The binder covered a patch of strands and loops on a Rieske domain-containing protein from Actinomycetota, a surface where acidic side chains lay among valines, threonines, a methionine and a tryptophan.

Target sequence: MSEWVKVADAGDVAEGEINSYTVGTRMVAVANVDGDLQAFDDTCTHQGCSLSEGDLDGTIVECPCHGGRYDVMTGEVVGGPPPEPVDVFDVVEEDGELRILTRDDD

The starting design, a 91-residue minibinder that met this surface with two helices: SNYTIPEYKALIAETQAIMAEIKFHYVFNTRQLARFSALMVAAGEGSGDYNAYLREYDFYKPIRDYYIEQYMTHKRILKRLLLELWRKENQ

Folding the sequences together gives this model.
Amino acid sequence: MSEWVKVADAGDVAEGEINSYTVGTRMVAVANVDGDLQAFDDTCTHQGCSLSEGDLDGTIVECPCHGGRYDVMTGEVVGGPPPEPVDVFDVVEEDGELRILTRDDD
Amino acid sequence: SNYTIPEYKALIAETQAIMAEIKFHYVFNTRQLARFSALMVAAGEGSGDYNAYLREYDFYKPIRDYYIEQYMTHKRILKRLLLELWRKENQ
Repeated sequence: MSEWVKVADAGDVAEGEINSYTVGTRMVAVANVDGDLQAFDDTCTHQGCSLSEGDLDGTIVECPCHGGRYDVMTGEVVGGPPPEPVDVFDVVEEDGELRILTRDDD
Repeated sequence: SNYTIPEYKALIAETQAIMAEIKFHYVFNTRQLARFSALMVAAGEGSGDYNAYLREYDFYKPIRDYYIEQYMTHKRILKRLLLELWRKENQ
């Protein structure tokens, strides 16, 4: 059963920034792209580095370890060594809360 | 809007299907931009091939930007539908 889980207060992710949160057993990154929040697995599919510790440029996040690049809108690889996309999640700010929608059958 | 739970689920599924089609086009065009960007770097500014690759890049960029806007539009709709469904299920 999918559900919206509070991970922070609204506004926790400033424009142009990425933060990460523990959602169950997963680390989920949230990026603020021009006022729109995008959520994706924080774990780079190359060697497991934290994407939220990398650089965000527009919709593109660059992994800090080996420079793998993902489009945060879709989770798809757009450059570098990562062999697979990352999963994406739905995220909203509602009622003063930052919430992430859990996945029912990952 | 004030749909029933089955109606919300149907609208969510429809929105997800539209987004999957847009995602295909968005990913294709984003990869073309990356490809021609790499070719421009390899050719070197000032070469004749550089300008040919720049024209290809400029062709794909507005197409990719269009699909970003379409994807974002539907993602905002999906987020609203998911939240409204959740509220109805938890009344």

All structures here were modeled, so read every effect on binding as a prediction, not a measurement. Each step made one change to the best design so far, and only improvements were carried forward.

Step 1 was Y26→K in the binder's first helix, where the tyrosine hydrogen-bonded to target D71 and lay against D71 and T74. The change was predicted to impair binding. The variant could not be placed on the target with confidence, so its contacts were unknown, but a positive charge apparently could not replace the ring and its hydroxyl.

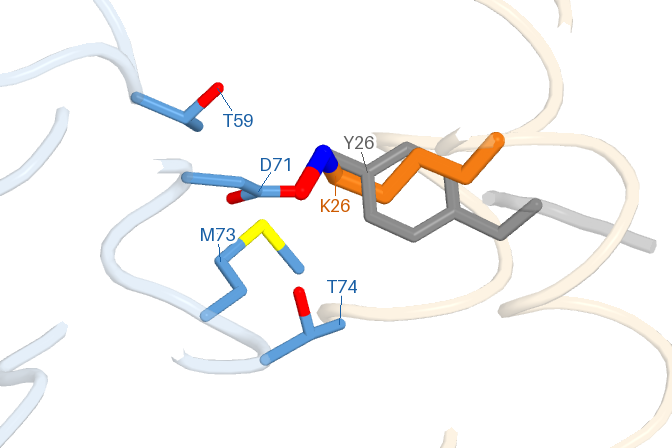
Y26→K near target T59, D71, M73 and T74, with the old side chain gray, the new one orange and target residues blue. The close-ups each come from a single predicted structure, whose polar contacts are dashed; some don't hold up in repeat predictions, and the text doesn't count them.

Step 2, R76→M in the second helix, replaced an arginine that formed a salt bridge with target D36. Predicted binding was about the same, and the arginine stayed. Methionine made no lasting contact, which suggested that the bridge had contributed little, as is common for charge pairs exposed to water.

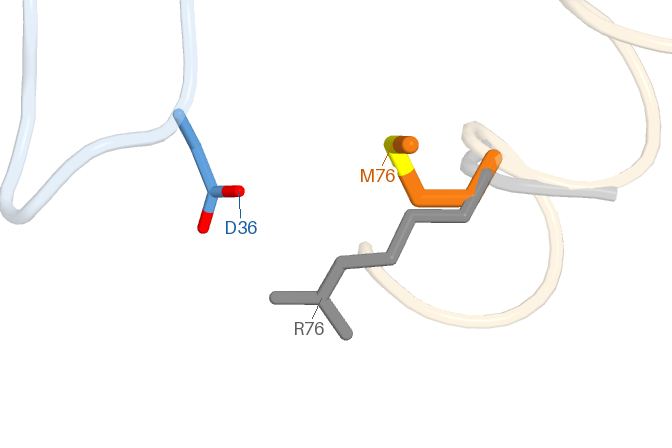
R76→M beside target D36.

In step 3, K79→I changed a second-helix lysine that hydrogen-bonded to the backbone of target L37 and V91 and rested on V92. The result was a predicted gain, and it was kept. Isoleucine sat against target W4, D90 and V92, while binder Y71 lost its contact with target T74. Covering this partly nonpolar patch was probably worth more than the hydrogen bonds of a flexible lysine.

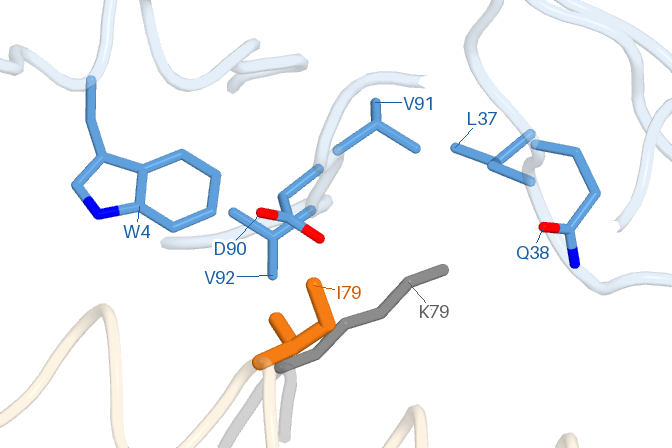
K79→I among target W4, L37, D90, V91 and V92.

Step 4 tried I68→Y, earlier in the same helix, where isoleucine touched target M73. This variant was far superior by the score and became the best design so far. Tyrosine kept the M73 contact, reached target T59 and hydrogen-bonded to target D36. On the first helix, binder Y26 gained a hydrogen bond to T59, and binder R31 and A34 met target V78. The larger ring may have filled a gap and helped both helices settle.

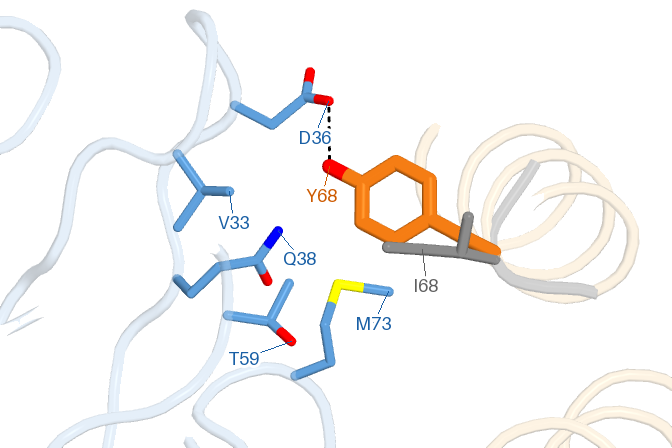
I68→Y with target V33, D36, Q38, T59 and M73.

Step 5, I79→V, shortened the isoleucine lying against target W4, D90 and V92. The two designs were about level by the score, so isoleucine remained. Valine touched only V92, and binder R87 gained a salt bridge to target D95. A smaller branched, nonpolar side chain seemed sufficient.

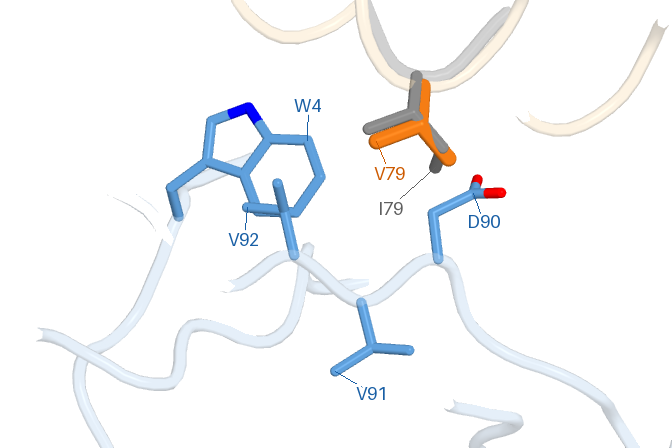
I79→V with target W4, D90, V91 and V92.

Step 6 made the change L83→E on the second helix, where leucine by then lay against target W4 and V92. A large predicted loss followed. Glutamate still touched W4 but sat close to the negative charge of target E94, and binder W86 lost a hydrogen bond to target E3. Charge repulsion probably added to the cost of giving up a nonpolar side chain.

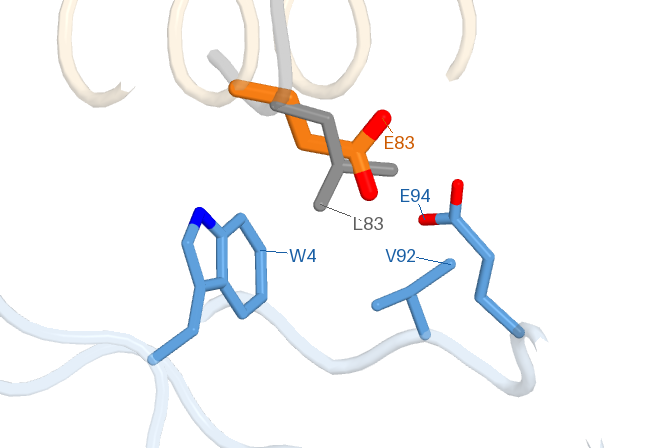
L83→E near target W4, V92 and E94.

In step 7, A34→V enlarged a first-helix alanine that touched target V78. This was predicted to improve binding and was carried forward. Valine met the same partner, and binder Y71 regained its contact with target T74. The extra methyl groups likely covered V78 more fully.

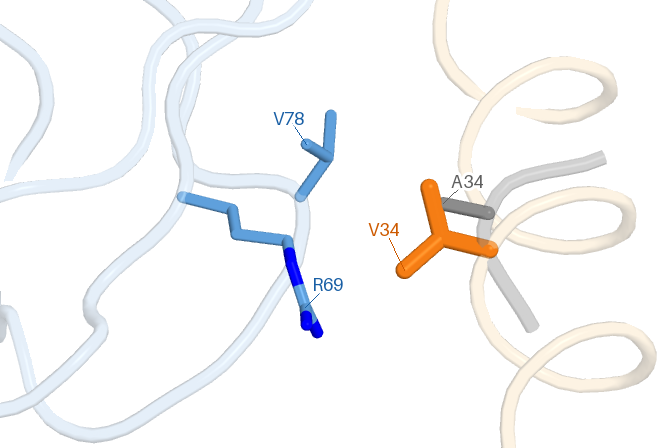
A34→V beside target R69 and V78.

Step 8, L83→K, put a positive charge in place of the leucine on target W4 and V92. The variant was inferior by the score. Lysine lay along target V92 and E94 and hydrogen-bonded to the backbone of E93, but it left W4, and binder L82 lost touch with target L101. Since both charges had fared poorly, the position seemed to favor leucine's nonpolar bulk.

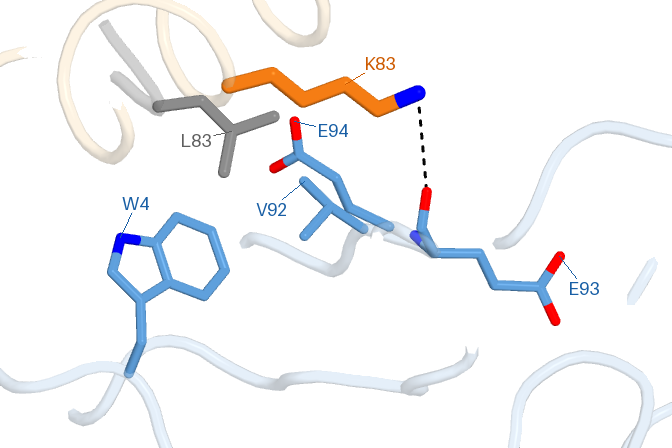
L83→K near target W4, V92, E93 and E94.

Step 9 was R31→Y in the first helix. The arginine formed a salt bridge with target E76, hydrogen-bonded to the backbone of V77 and leaned on V78. The change brought a predicted loss. Tyrosine found no stable partner, and binder K23 and V27 both lost hold of E76, despite new contacts along the second helix. Arginine's reach and charge probably secured this stretch of the first helix.

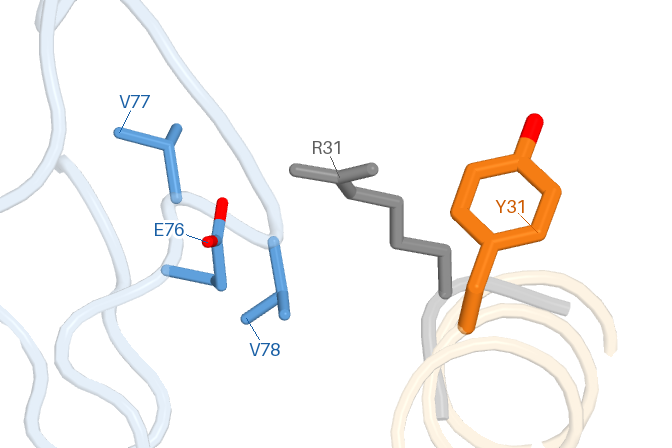
R31→Y with target E76, V77 and V78.

In step 10, R87→V removed an arginine near the end of the second helix that paired with target E94. Predicted binding hardly moved, and the change was set aside. Valine had no consistent contact with the target, so this peripheral salt bridge appeared dispensable.

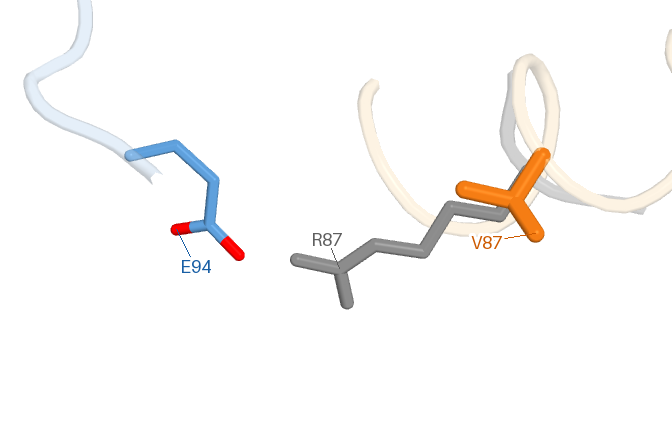
R87→V beside target E94.

Step 11, R64→K, exchanged a second-helix arginine that hydrogen-bonded to target T59. There was no clear predicted gain or loss, and arginine was retained. Lysine did not hold on to the target, and binder Y71 slipped off target T74. Neither lost contact seemed to count for much.

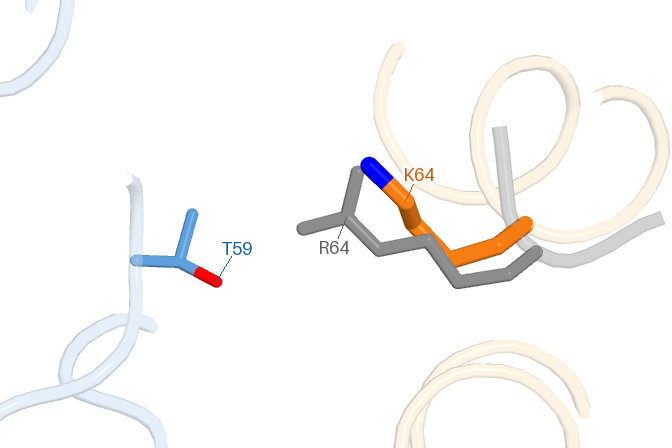
R64→K beside target T59.

Step 12 tried Y71→D, at a second-helix tyrosine resting on target M73 and T74. It was predicted to impair binding severely. No reliable arrangement of the complex emerged, so new contacts could not explain the result. Plausibly, aspartate left M73 less covered while bringing negative charge toward an acidic surface.

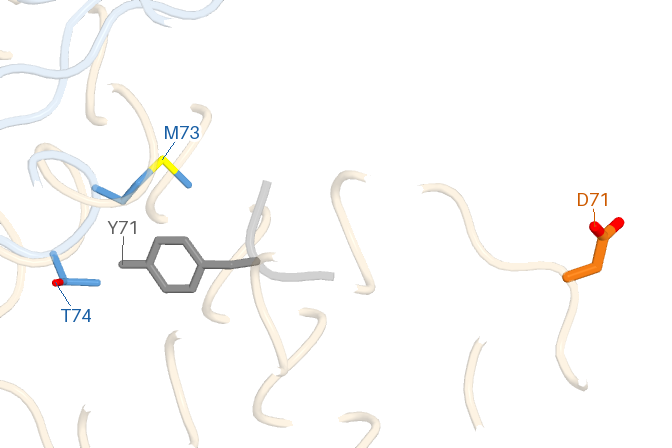
Y71→D, laid onto the earlier design's pose, with target M73 and T74.

In step 13, I79→N replaced the isoleucine, then touching target D90 and V92, with a polar residue of similar size. The variant was far inferior by the score. Asparagine touched V92 and hydrogen-bonded to the backbone of target V91, and among other shifts, binder L83 moved from target V92 to E94. As with the original lysine, a backbone hydrogen bond seemed a poor substitute for nonpolar packing.

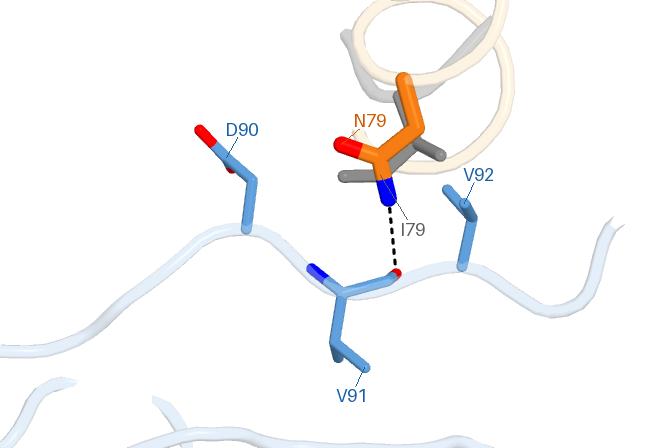
I79→N with target D90, V91 and V92.

Step 14 repeated I79→V, now in the design carrying V34, where the isoleucine met target D90 and V92. Predicted binding was essentially unchanged, and isoleucine stayed. Valine kept only V92, and binder L83 again moved from target V92 to E94. That shift was tolerated here, which pointed to asparagine's polarity as the likelier problem in the previous step.

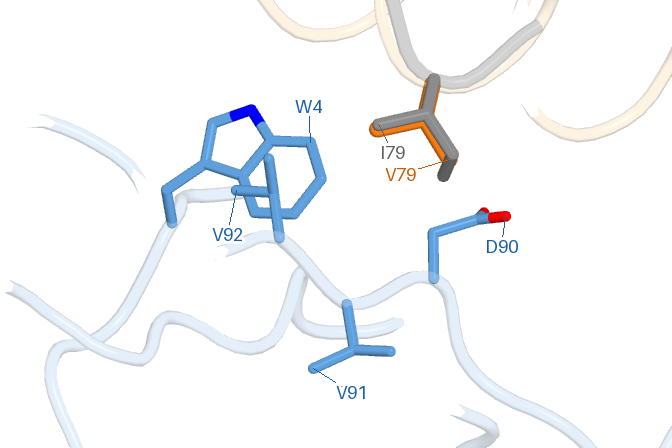
I79→V near target W4, D90, V91 and V92.

Step 15, M72→R, changed a second-helix methionine that lay against target D36 and M73. It gave a predicted gain and was adopted. Arginine formed a salt bridge with D36 and a hydrogen bond to the backbone of target D34, and binder Y68 also gained a hydrogen bond to D34. A positive hydrogen-bond donor probably suited this acidic spot well enough to outweigh the lost M73 contact.

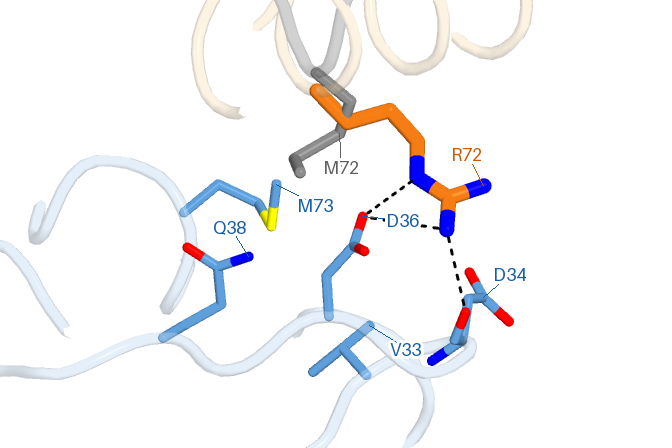
M72→R among target V33, D34, D36, Q38 and M73.

In step 16, R87→E reversed the charge of the arginine paired with target E94. The variant was comparable by the score and was not kept. Glutamate sat near E94, like charge beside like. Side chains at this end of the helix may have been exposed enough for water to screen both attraction and repulsion.

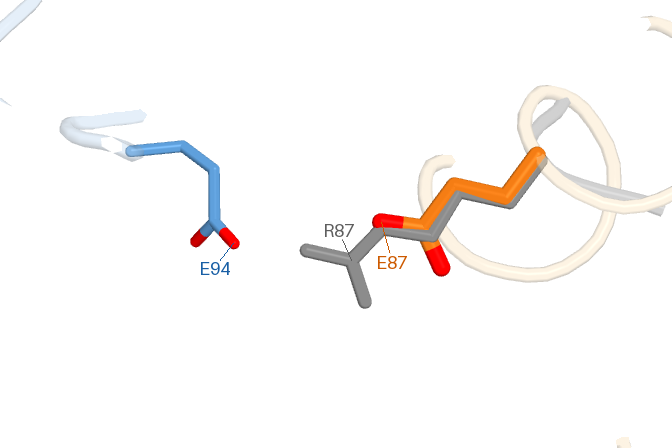
R87→E beside target E94.

Step 17 was A38→D, at a first-helix alanine with no regular target contact. The predicted effect on binding was neutral, so alanine remained. Aspartate formed a salt bridge with target R69, perhaps gaining only about as much as it cost to draw the two charges away from water.

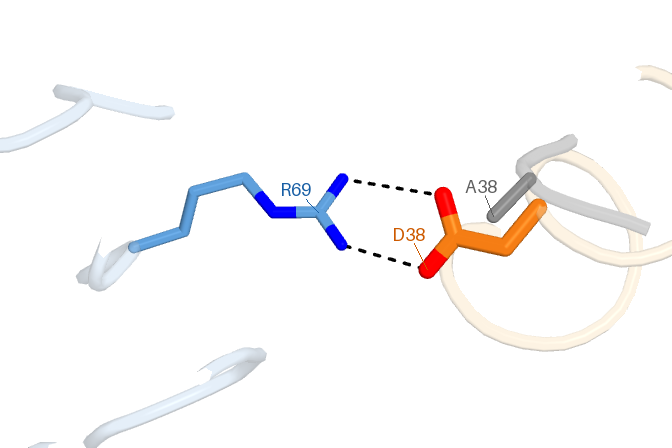
A38→D beside target R69.

The best design overall came from step 15 and combined K79→I, I68→Y, A34→V and M72→R. It was far superior to the start by the score, and its interface was predicted with confidence.

Final sequence: SNYTIPEYKALIAETQAIMAEIKFHYVFNTRQLVRFSALMVAAGEGSGDYNAYLREYDFYKPIRDYYYEQYRTHKRILIRLLLELWRKENQ

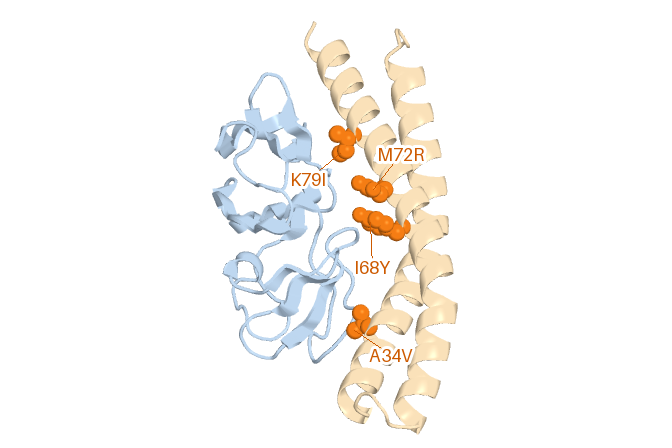
The whole final complex, with the target pale blue, the binder pale orange and the side chains that differ from the start as orange spheres.

Taken together, the predictions favored tyrosines at binder positions 26, 68 and 71, gathered around target M73 and the nearby T59, D71 and T74. They also favored nonpolar side chains on either side: valine at 34 against target V78, isoleucine or valine at 79 against target V92, and leucine at 83 against target W4 and V92. Arginine was preferred at 31 and 72, where it combined a salt bridge, to target E76 and D36 respectively, with a backbone hydrogen bond. Binder K23, V27, K75, L82 and W86 also lined the modeled interface but were never varied, while positions 38, 64, 76 and 87 tolerated the changes tried.

The predictions argued against lysine at binder position 26, tyrosine at 31, aspartate at 71, lysine or asparagine at 79, and either charge at 83. On this acidic surface they gave little weight to a lone salt bridge, and favored aromatic and nonpolar cover supported by arginines that reached both an acidic side chain and the target's backbone.